# Mutational analysis of a nanobody designed against a DUF2185 domain-containing protein

Target, a DUF2185 domain-containing protein from Bacillota: MNHTTVITTKNIVNGEKDILLVSHDEDDGMWEFLEGDVVKEEEAMIISLYEMVNIDPTVNQIADLPLGWIAYRDSKLDAWTKRKNE

Starting nanobody, numbered sequentially along the chain: QVQLQESGGGLVQAGGSLRLSCTYSGQIDYLRPVGWFRQAPGKERETVATIRLFLGKTQYADAVKGRFTISRDNAKDTVYLEMNSLKPEDTAVYYCASSTTSSREEAFNNWGQGTQVTVSS

Computed backbone of the complex, before any changes:
């Protein structure tokens, strides 16, 4: 299994919010899994990629998201839209 | 909304140092970069350095690597730019900027008013 860590929020981990925005950051290669709102300091957290996939397996659909790209959707039931983050 | 206020600019001799401060208020996004930018007269605005507030990851323009250091103090809601070995070509108005997380928003969309840095030879 991959030991990769990713950034997310407490509300995603506790199930109160869905993942609606994913970023594969060009500057450091980090993956971020977010609801798409402003993230306060106390809300940000780091978890394993394995745990993130267990929380929402639909993130596997964008596992090939290139460095410097984002993926977003209007709801958990919608398909991902990908774009280069410029 | 995020409000940004720069301070610390001034006149300095070549080879000198200055420390710029950018104090922010409002709901800054801790997962998006805060950056220092500069614009000299008649030139396009350019990125100087960026930092992400959550993990402190930094990036620098080639022209300033090894001379400038961006840092943050989250307890004081402040981002700094330490400028050493200043050159006349560093003369510019320096701007602090932040961005918000959104699937549809542009990158840096919140800007301070700028602070003048003048480096004399």
């Amino acid at each position: 299994m991959n030991h990769t860590t990713v950034i997310t929020t407490k509300n995603i981990v506790n199930g109160e919010k869905d993942i609606l925005l994913v970023s594969h950051d060009e500057d450091d290669g980090m993956w971020e899994f977010l609801e798409g709102d402003v993230v306060k300091e106390e809300e940000a957290m780091i978890i394993s990629l394995y745990e993130m996939v267990n929380i929402d397996p639909t993130v596997n659909q964008i596992a090939d998201l290139p460095l410097g790209w984002i993926a977003y959707r209007d709801s958990k039931l919608d398909a991902w839209t990908k774009r280069k983050n410029e | 909304q995020v409000q940004l206020q720069e301070s610390g600019g001034g006149l300095v001799q070549a080879g000198g140092s200055l420390r710029l401060s950018c104090t922010y208020s409002g709901q800054i996004d801790y997962l998006r970069p805060v950056g220092w930018f500069r614009q000299a007269p008649g030139k396009e605005r350019e990125t100087v350095a960026t930092i992400r507030l959550f993990l402190g990851k930094t990036q620098y323009a080639d022209a300033v690597k090894g001379r400038f250091t961006i840092s943050r103090d989250n307890a004081k809601d402040t981002v700094y730019l330490e400028m050493n070995s200043l050159k006349p070509e560093d003369t510019a108005v320096y701007y602090c900027a932040s961005s918000t997380t959104s699937s549809r928003e542009e990158a840096f969309n919140n800007w301070g008013q700028g602070t003048q840095v003048t480096v004399s030879s």

All structures and effects on binding described here are computational predictions, not laboratory measurements.

## Mutant 1

The first mutant modeled combines tyrosine 30 to lysine, arginine 32 to proline and lysine 57 to asparagine, and it appears to bind far more weakly than the starting design, which remains the incumbent. In that design, binder Tyr30 rests against target Lys40 and Glu41, binder Arg32 forms a salt bridge with target Glu32, and binder Lys57 lies against target Asp28. The mutant cannot be placed reliably on the target. Proline removes a charge and may distort CDR1, but its effect is not isolated.

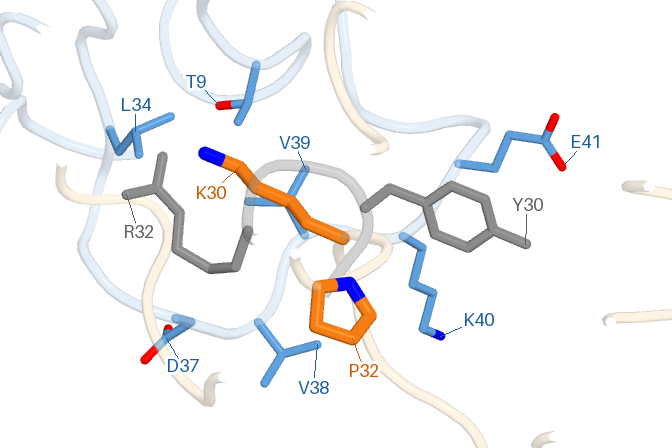
Tyrosine 30 to lysine and arginine 32 to proline, overlaid on the incumbent's pose, with old side chains in gray, new ones in orange and target residues, including Val39, Lys40 and Glu41, in blue. In every panel, a dashed line is a polar contact in that particular model; the text follows the consensus of the predictions, so the two can differ.

## Mutant 2

Binding is evaluated for arginine 32 to tyrosine, phenylalanine 54 to proline and serine 103 to threonine, which together are predicted to hurt it severely. No dependable complex emerges. The mutations remove the charge that pairs with target Glu32 and the ring that covers target Ile7, Ala44, Met45 and Ile46, and either loss could contribute.

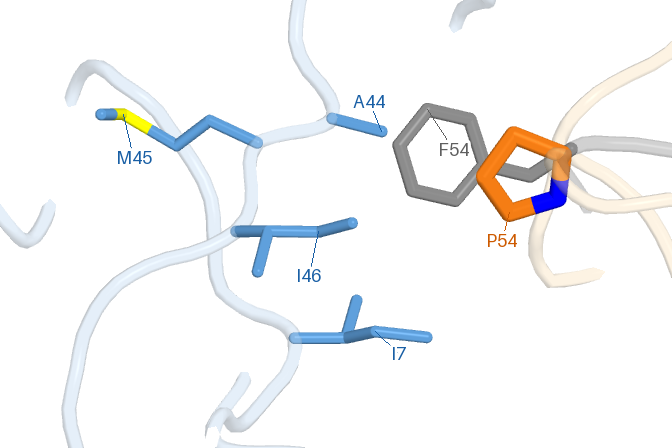
Phenylalanine 54 to proline, overlaid on the incumbent's pose beside target Ile7, Ala44, Met45 and Ile46.

## Mutant 3

Phenylalanine 54 to tyrosine is predicted, relative to the incumbent, to be roughly neutral for binding and is not adopted. The new ring keeps contact with target Ile7, Ala44 and Ile46, though not Met45. This hydrophobic patch seems to tolerate the added hydroxyl without profiting from it.

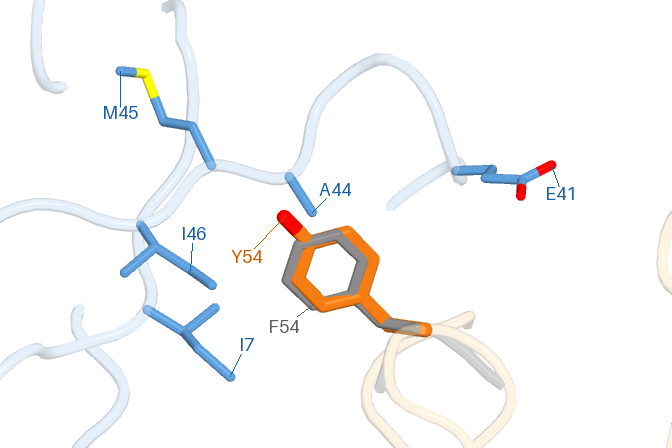
Phenylalanine 54 to tyrosine, with target Ile7, Glu41, Ala44, Met45 and Ile46.

## Mutant 4

In the binder's CDR3, arginine 104 to lysine leaves predicted binding about as it is, and the incumbent stands. Arginine forms a salt bridge with target Asp74, whereas lysine only grazes target Arg83. The bridge therefore seems to contribute little.

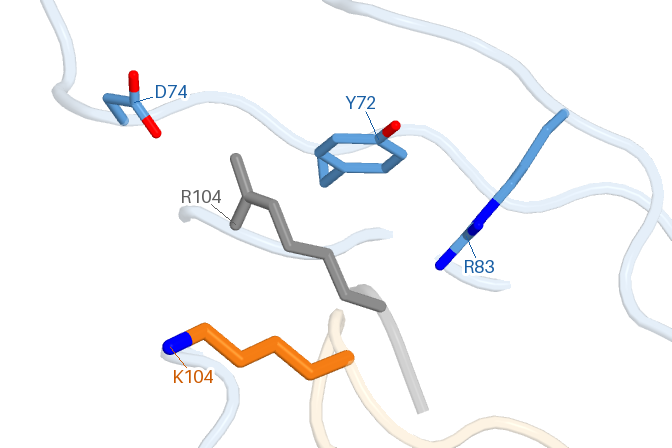
Arginine 104 to lysine, with target Tyr72, Asp74 and Arg83.

## Mutant 5

After mutation of arginine 52 to glutamine, the binder is expected to lose affinity relative to the incumbent, so arginine stays. Its salt bridges with target Asp25, Asp27 and Glu32 give way to a marginal contact with Glu32. Binder Gln59 also stops resting against target Asp27, and binder Ser103 loses its backbone hydrogen bond to target Arg83. A shorter, neutral side chain probably cannot complement this acidic cluster.

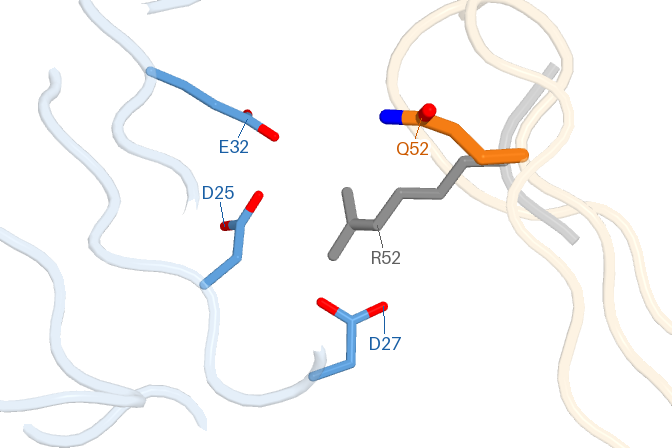
Arginine 52 to glutamine, with target Asp25, Asp27 and Glu32.

## Mutant 6

Modeled here are isoleucine 28 to valine, phenylalanine 54 to valine and threonine 100 to serine, which appear to impair binding greatly and are discarded. The binding mode is uncertain. Binder Ile28 only brushes the target and Thr100 has no stable contact, so suspicion falls on position 54, where valine may be too small to cover the hydrophobic patch.

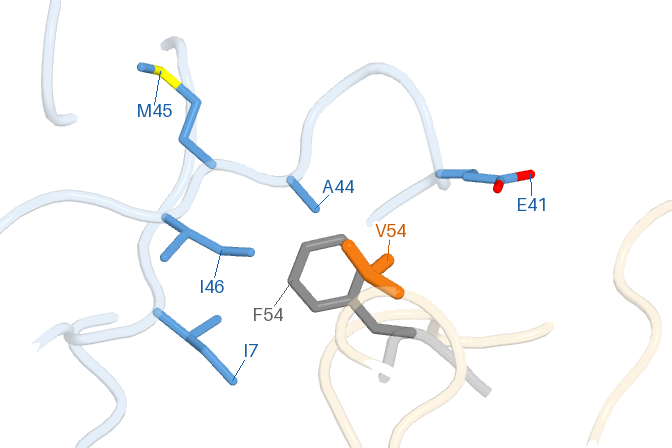
Phenylalanine 54 to valine, with target Ile7, Glu41, Ala44, Met45 and Ile46.

## Mutant 7

Binding is evaluated for serine 103 to proline, which is predicted to help, and this mutant becomes the incumbent. Like serine, proline lies against target Tyr72 and hydrogen-bonds through its backbone to target Arg83. Binder Arg104 loses its salt bridge to target Asp74, so the contacts do not explain the gain. Proline may stiffen CDR3 in a suitable shape, or offer the tyrosine ring a less polar surface.

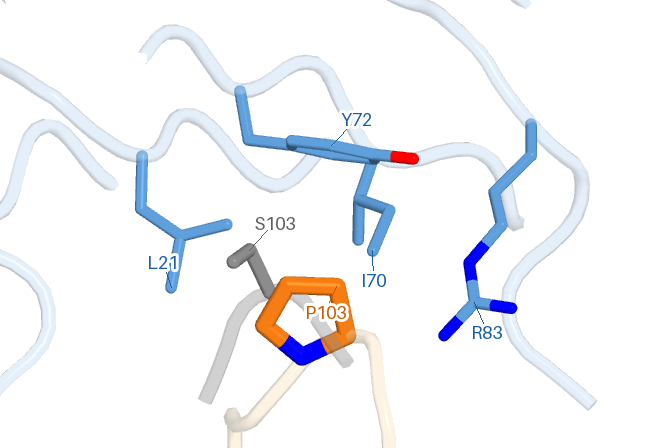
Serine 103 to proline, with target Leu21, Ile70, Tyr72 and Arg83.

## Mutant 8

Leucine 31 to arginine, arginine 32 to glutamine and proline 103 to serine are together predicted, relative to the incumbent, to be highly detrimental and are rejected. No reliable placement is found. The mutations put a charge where leucine meets target Ile7, Leu34 and Val39, remove the charge paired with target Asp25 and Glu32 in the incumbent, and undo the favorable proline.

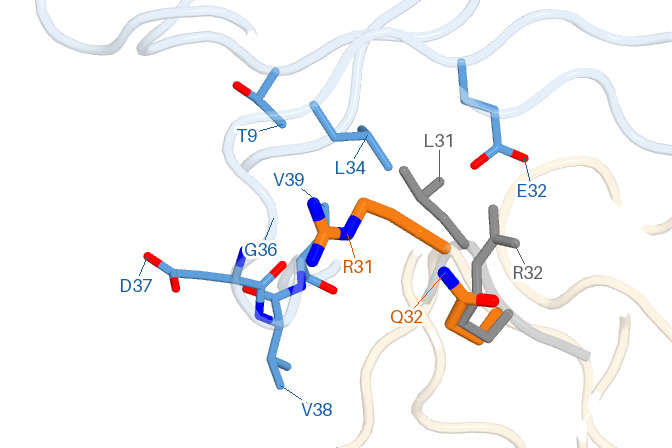
Leucine 31 to arginine and arginine 32 to glutamine, overlaid on the incumbent's pose near target Glu32, Leu34 and Val39.

## Mutant 9

In the binder's CDR1, tyrosine 30 to serine weakens predicted binding and is not kept. The backbone pairing with target Val39 survives, and serine adds hydrogen bonds to the backbone of target Val39 and Glu41. It still touches Glu41 but no longer lies against target Lys40. The new bonds apparently fail to compensate for the ring's broad surface.

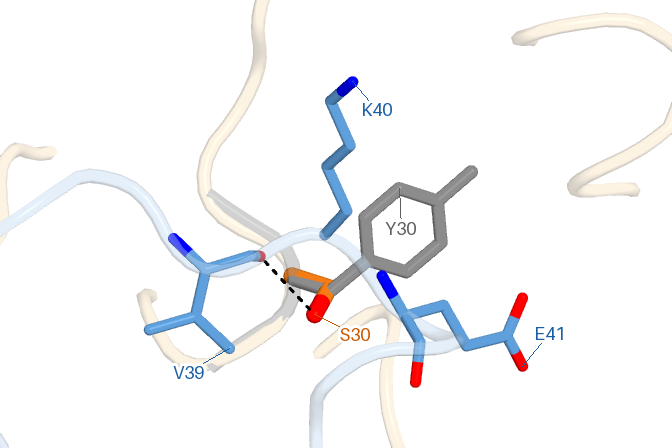
Tyrosine 30 to serine, with target Val39, Lys40 and Glu41.

## Mutant 10

After mutation of aspartate 29 to phenylalanine, leucine 31 to aspartate and arginine 52 to histidine, the binder is expected to lose much affinity, and the incumbent stands. The complex is too uncertain to assign new contacts. Burying aspartate against target Ile7, Leu34 and Val39 is probably costly, and a mostly uncharged histidine is unlikely to replace arginine at the acidic cluster.

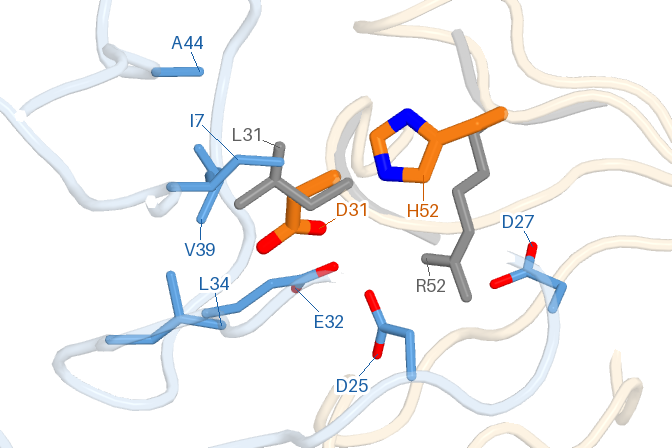
Leucine 31 to aspartate and arginine 52 to histidine, overlaid on the incumbent's pose near target Ile7, Asp25, Asp27, Glu32, Leu34 and Val39.

## Mutant 11

The mutation modeled in this case is valine 34 to isoleucine, which appears to leave binding essentially unaffected and is not adopted. Neither side chain makes lasting contact with the target, consistent with the extra carbon making little difference.

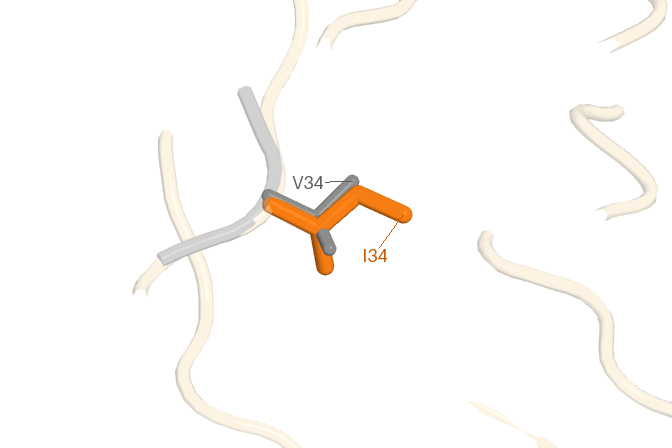
Valine 34 to isoleucine, with no target residue near enough to be drawn.

## Mutant 12

Binding is evaluated for isoleucine 28 to valine, phenylalanine 54 to glycine and lysine 57 to asparagine, which are predicted to hurt it greatly and are discarded. The mutant has no well-defined placement. Binder Ile28 and Lys57 make only glancing contacts in the incumbent, so stripping the ring from the patch around target Ile7 and Ile46 is the likeliest cause, although it is not tested alone here.

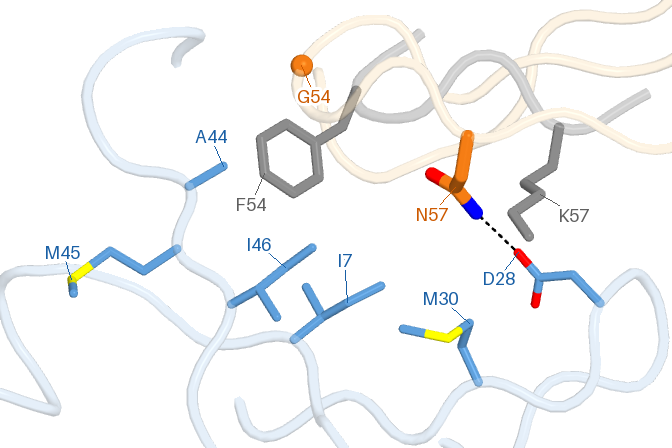
Phenylalanine 54 to glycine and lysine 57 to asparagine, with target Ile7, Asp28, Met30, Ala44, Met45 and Ile46.

## Mutant 13

Arginine 52 to lysine, threonine 101 to leucine and arginine 104 to leucine are together predicted, relative to the incumbent, to benefit binding, and they join Pro103 in the new incumbent. Binder Lys52 retains salt bridges to target Asp25 and Asp27 but not Glu32. Binder Leu101 settles against target Leu21, which threonine only skims. Binder Leu104 gains a backbone hydrogen bond to target Arg83, and binder Asp29 now bonds to the backbone of target Val39. Better nonpolar contact with charge retained at position 52 may explain the gain, but no single mutation can be credited.

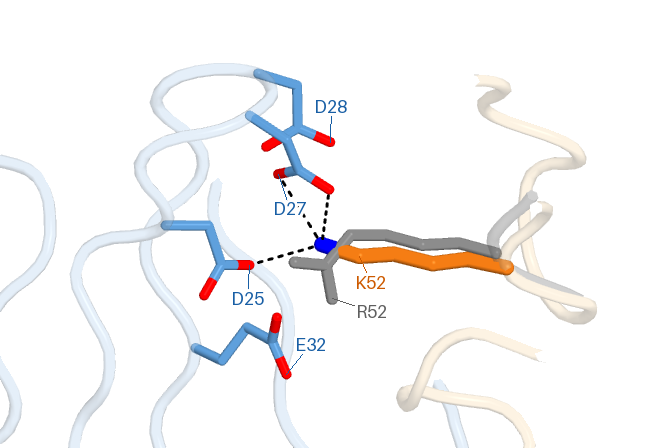
Arginine 52 to lysine, with target Asp25, Asp27, Asp28 and Glu32.

## Mutant 14

In the binder's CDR2, phenylalanine 54 to asparagine sharply weakens predicted binding and is rejected. Packing against target Ile7, Ala44, Met45 and Ile46 shrinks to a faint contact with Ile7, and binder Asn74 disengages from target Glu41. New salt bridges from binder Arg32 and Lys52 to target Asp25 and Asp28, respectively, do not compensate. This single mutation supports the inference that the patch needs a large, mostly nonpolar partner.

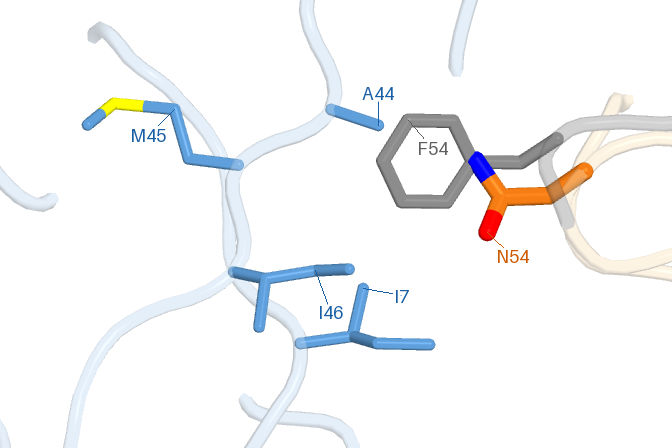
Phenylalanine 54 to asparagine, with target Ile7, Ala44, Met45 and Ile46.

## Mutant 15

After mutation of aspartate 29 to glutamate, leucine 101 to tryptophan and leucine 104 to asparagine, the binder is expected to show a large loss in affinity, and the incumbent stands. Tryptophan extends beyond target Leu21 to Ser23, Leu34 and Ile70. However, binder positions 29, 74 and 104 lose their respective hydrogen bonds to target Val39, Glu41 and Arg83. Wider contact at one position apparently does not offset disruption elsewhere.

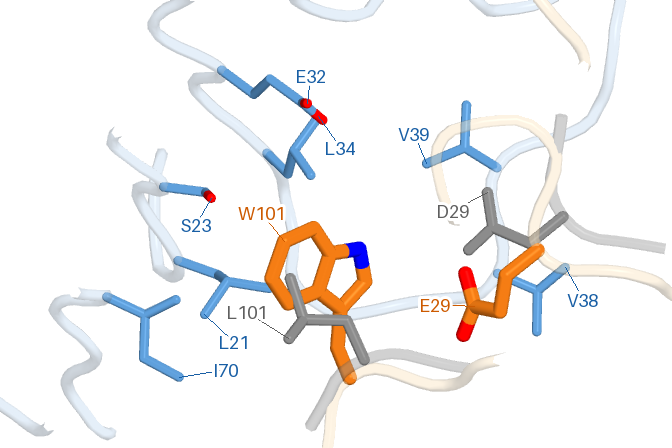
Leucine 101 to tryptophan and aspartate 29 to glutamate, with target Leu21, Ser23, Leu34, Val38, Val39 and Ile70.

## Mutant 16

Modeled here are lysine 52 to arginine, leucine 101 to serine and leucine 104 to arginine, which appear to impair binding severely and are discarded. Binder Arg52 bridges to target Asp27 and Glu32, but binder Ser101 scarcely reaches target Leu21, and binder positions 102 and 104 lose their backbone hydrogen bonds to target Arg83. Both arginines occur in earlier incumbents, so the result plausibly reflects surrendering the gains of mutant 13, perhaps compounded by the small, polar serine.

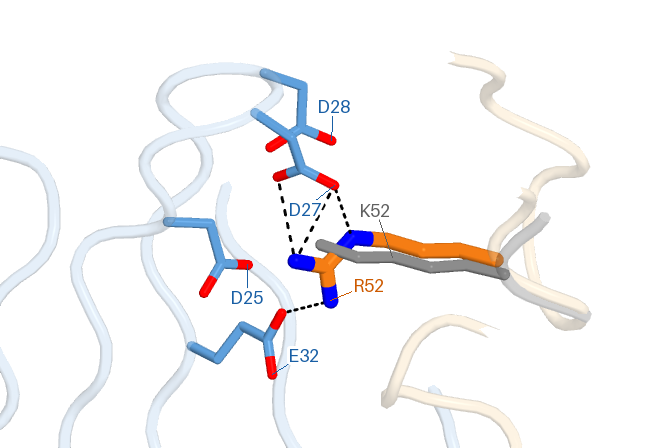
Lysine 52 to arginine, with target Asp25, Asp27, Asp28 and Glu32.

## Mutant 17

Binding is evaluated for leucine 31 to isoleucine, which is predicted neither to help nor to hurt appreciably, so leucine stays. Both isomers contact target Ile7, Leu34 and Val39, suggesting that hydrophobicity matters more here than branching. Elsewhere, salt bridges to target Asp25 and Asp28 appear, while binder Asn74 releases target Glu41.

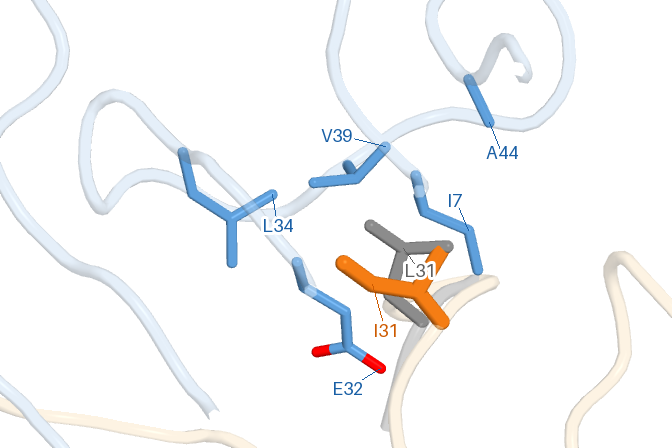
Leucine 31 to isoleucine, with target Ile7, Glu32, Leu34, Val39 and Ala44.

## Mutant 18

Leucine 101 to histidine, serine 102 to methionine and glutamate 105 to tyrosine are together predicted, relative to the incumbent, to be detrimental and are not kept. Histidine trades contact with target Leu21 for contact with target Leu34 and a hydrogen bond to target Glu32. Methionine merely brushes target Gly36, and tyrosine finds no stable partner. The loss of hydrogen bonds from the binder backbone at 102 and 104 to target Arg83, and from binder Asp29 to target Val39, may outweigh the additions.

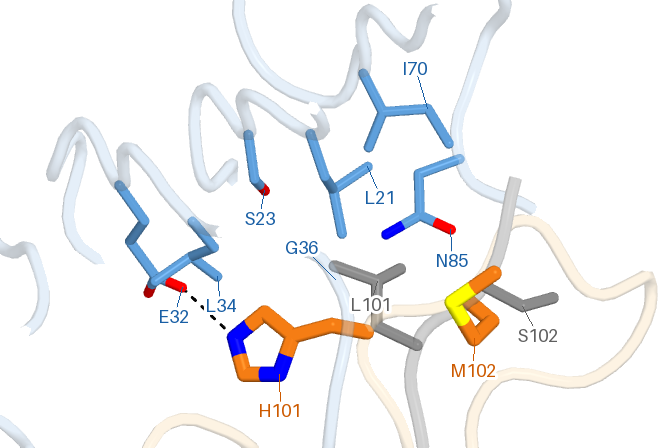
Leucine 101 to histidine and serine 102 to methionine, with target Leu21, Glu32, Leu34 and Gly36.

## Mutant 19

Across the binder's CDRs, aspartate 29 to threonine, lysine 52 to serine and proline 103 to lysine greatly weaken predicted binding and are rejected. The resulting complex is unreliable. Losing the charge facing target Asp25 and Asp27 and the proline against target Tyr72 could both contribute, in line with mutants 5 and 7.

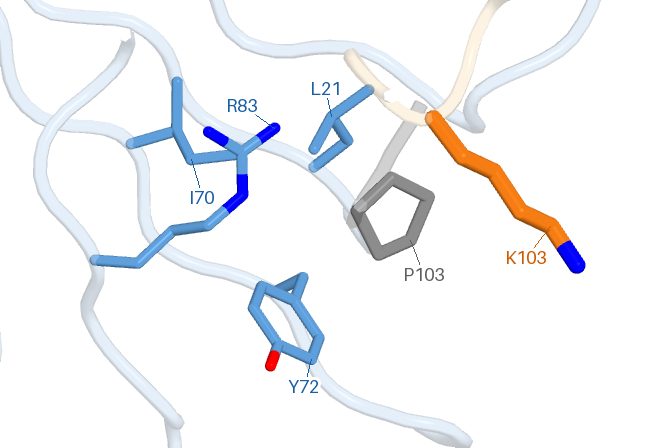
Proline 103 to lysine, overlaid on the incumbent's pose beside target Leu21, Ile70, Tyr72 and Arg83.

## Final design and target preferences

The best design is mutant 13, which is predicted to bind far better than the starting nanobody. It carries arginine 52 to lysine, threonine 101 to leucine, serine 103 to proline and arginine 104 to leucine.

Final sequence: QVQLQESGGGLVQAGGSLRLSCTYSGQIDYLRPVGWFRQAPGKERETVATIKLFLGKTQYADAVKGRFTISRDNAKDTVYLEMNSLKPEDTAVYYCASSTLSPLEEAFNNWGQGTQVTVSS

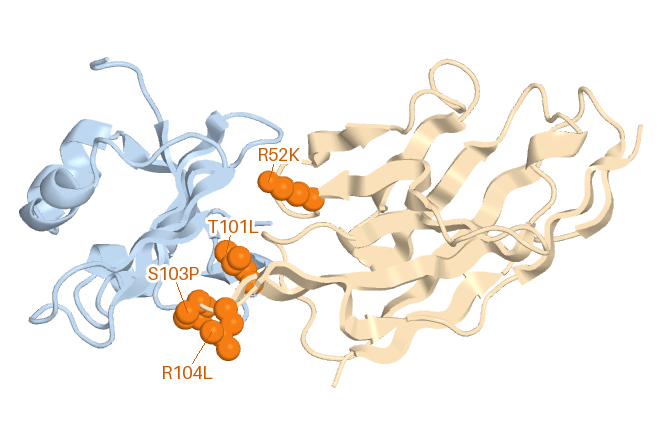
The final complex, with the target in pale blue, the binder in pale orange and side chains that differ from the start as orange spheres.

In CDR1 and CDR2, the predictions favor hydrophobic packing alongside positive charge. Binder position 54 suits phenylalanine or tyrosine against target Ile7, Ala44 and Ile46, and position 31 suits leucine or isoleucine against target Ile7, Leu34 and Val39. Tyrosine is preferred to serine at binder position 30. Lysine or arginine at binder position 52, together with binder Arg32, complements target Asp25, Asp27 and Glu32.

In CDR3, the predictions favor binder Pro103 against target Tyr72 and a backbone that hydrogen-bonds to target Arg83. Binder Leu101, facing target Leu21, and binder Leu104 are supported only in combination with Lys52.

The predictions argue against a small side chain at binder position 54 and a neutral one at 52. On the weaker evidence of combined mutations, they also disfavor a charge at 31, removal of arginine at 32, and CDR3 changes that add side-chain contacts at the expense of the backbone bonds to target Arg83.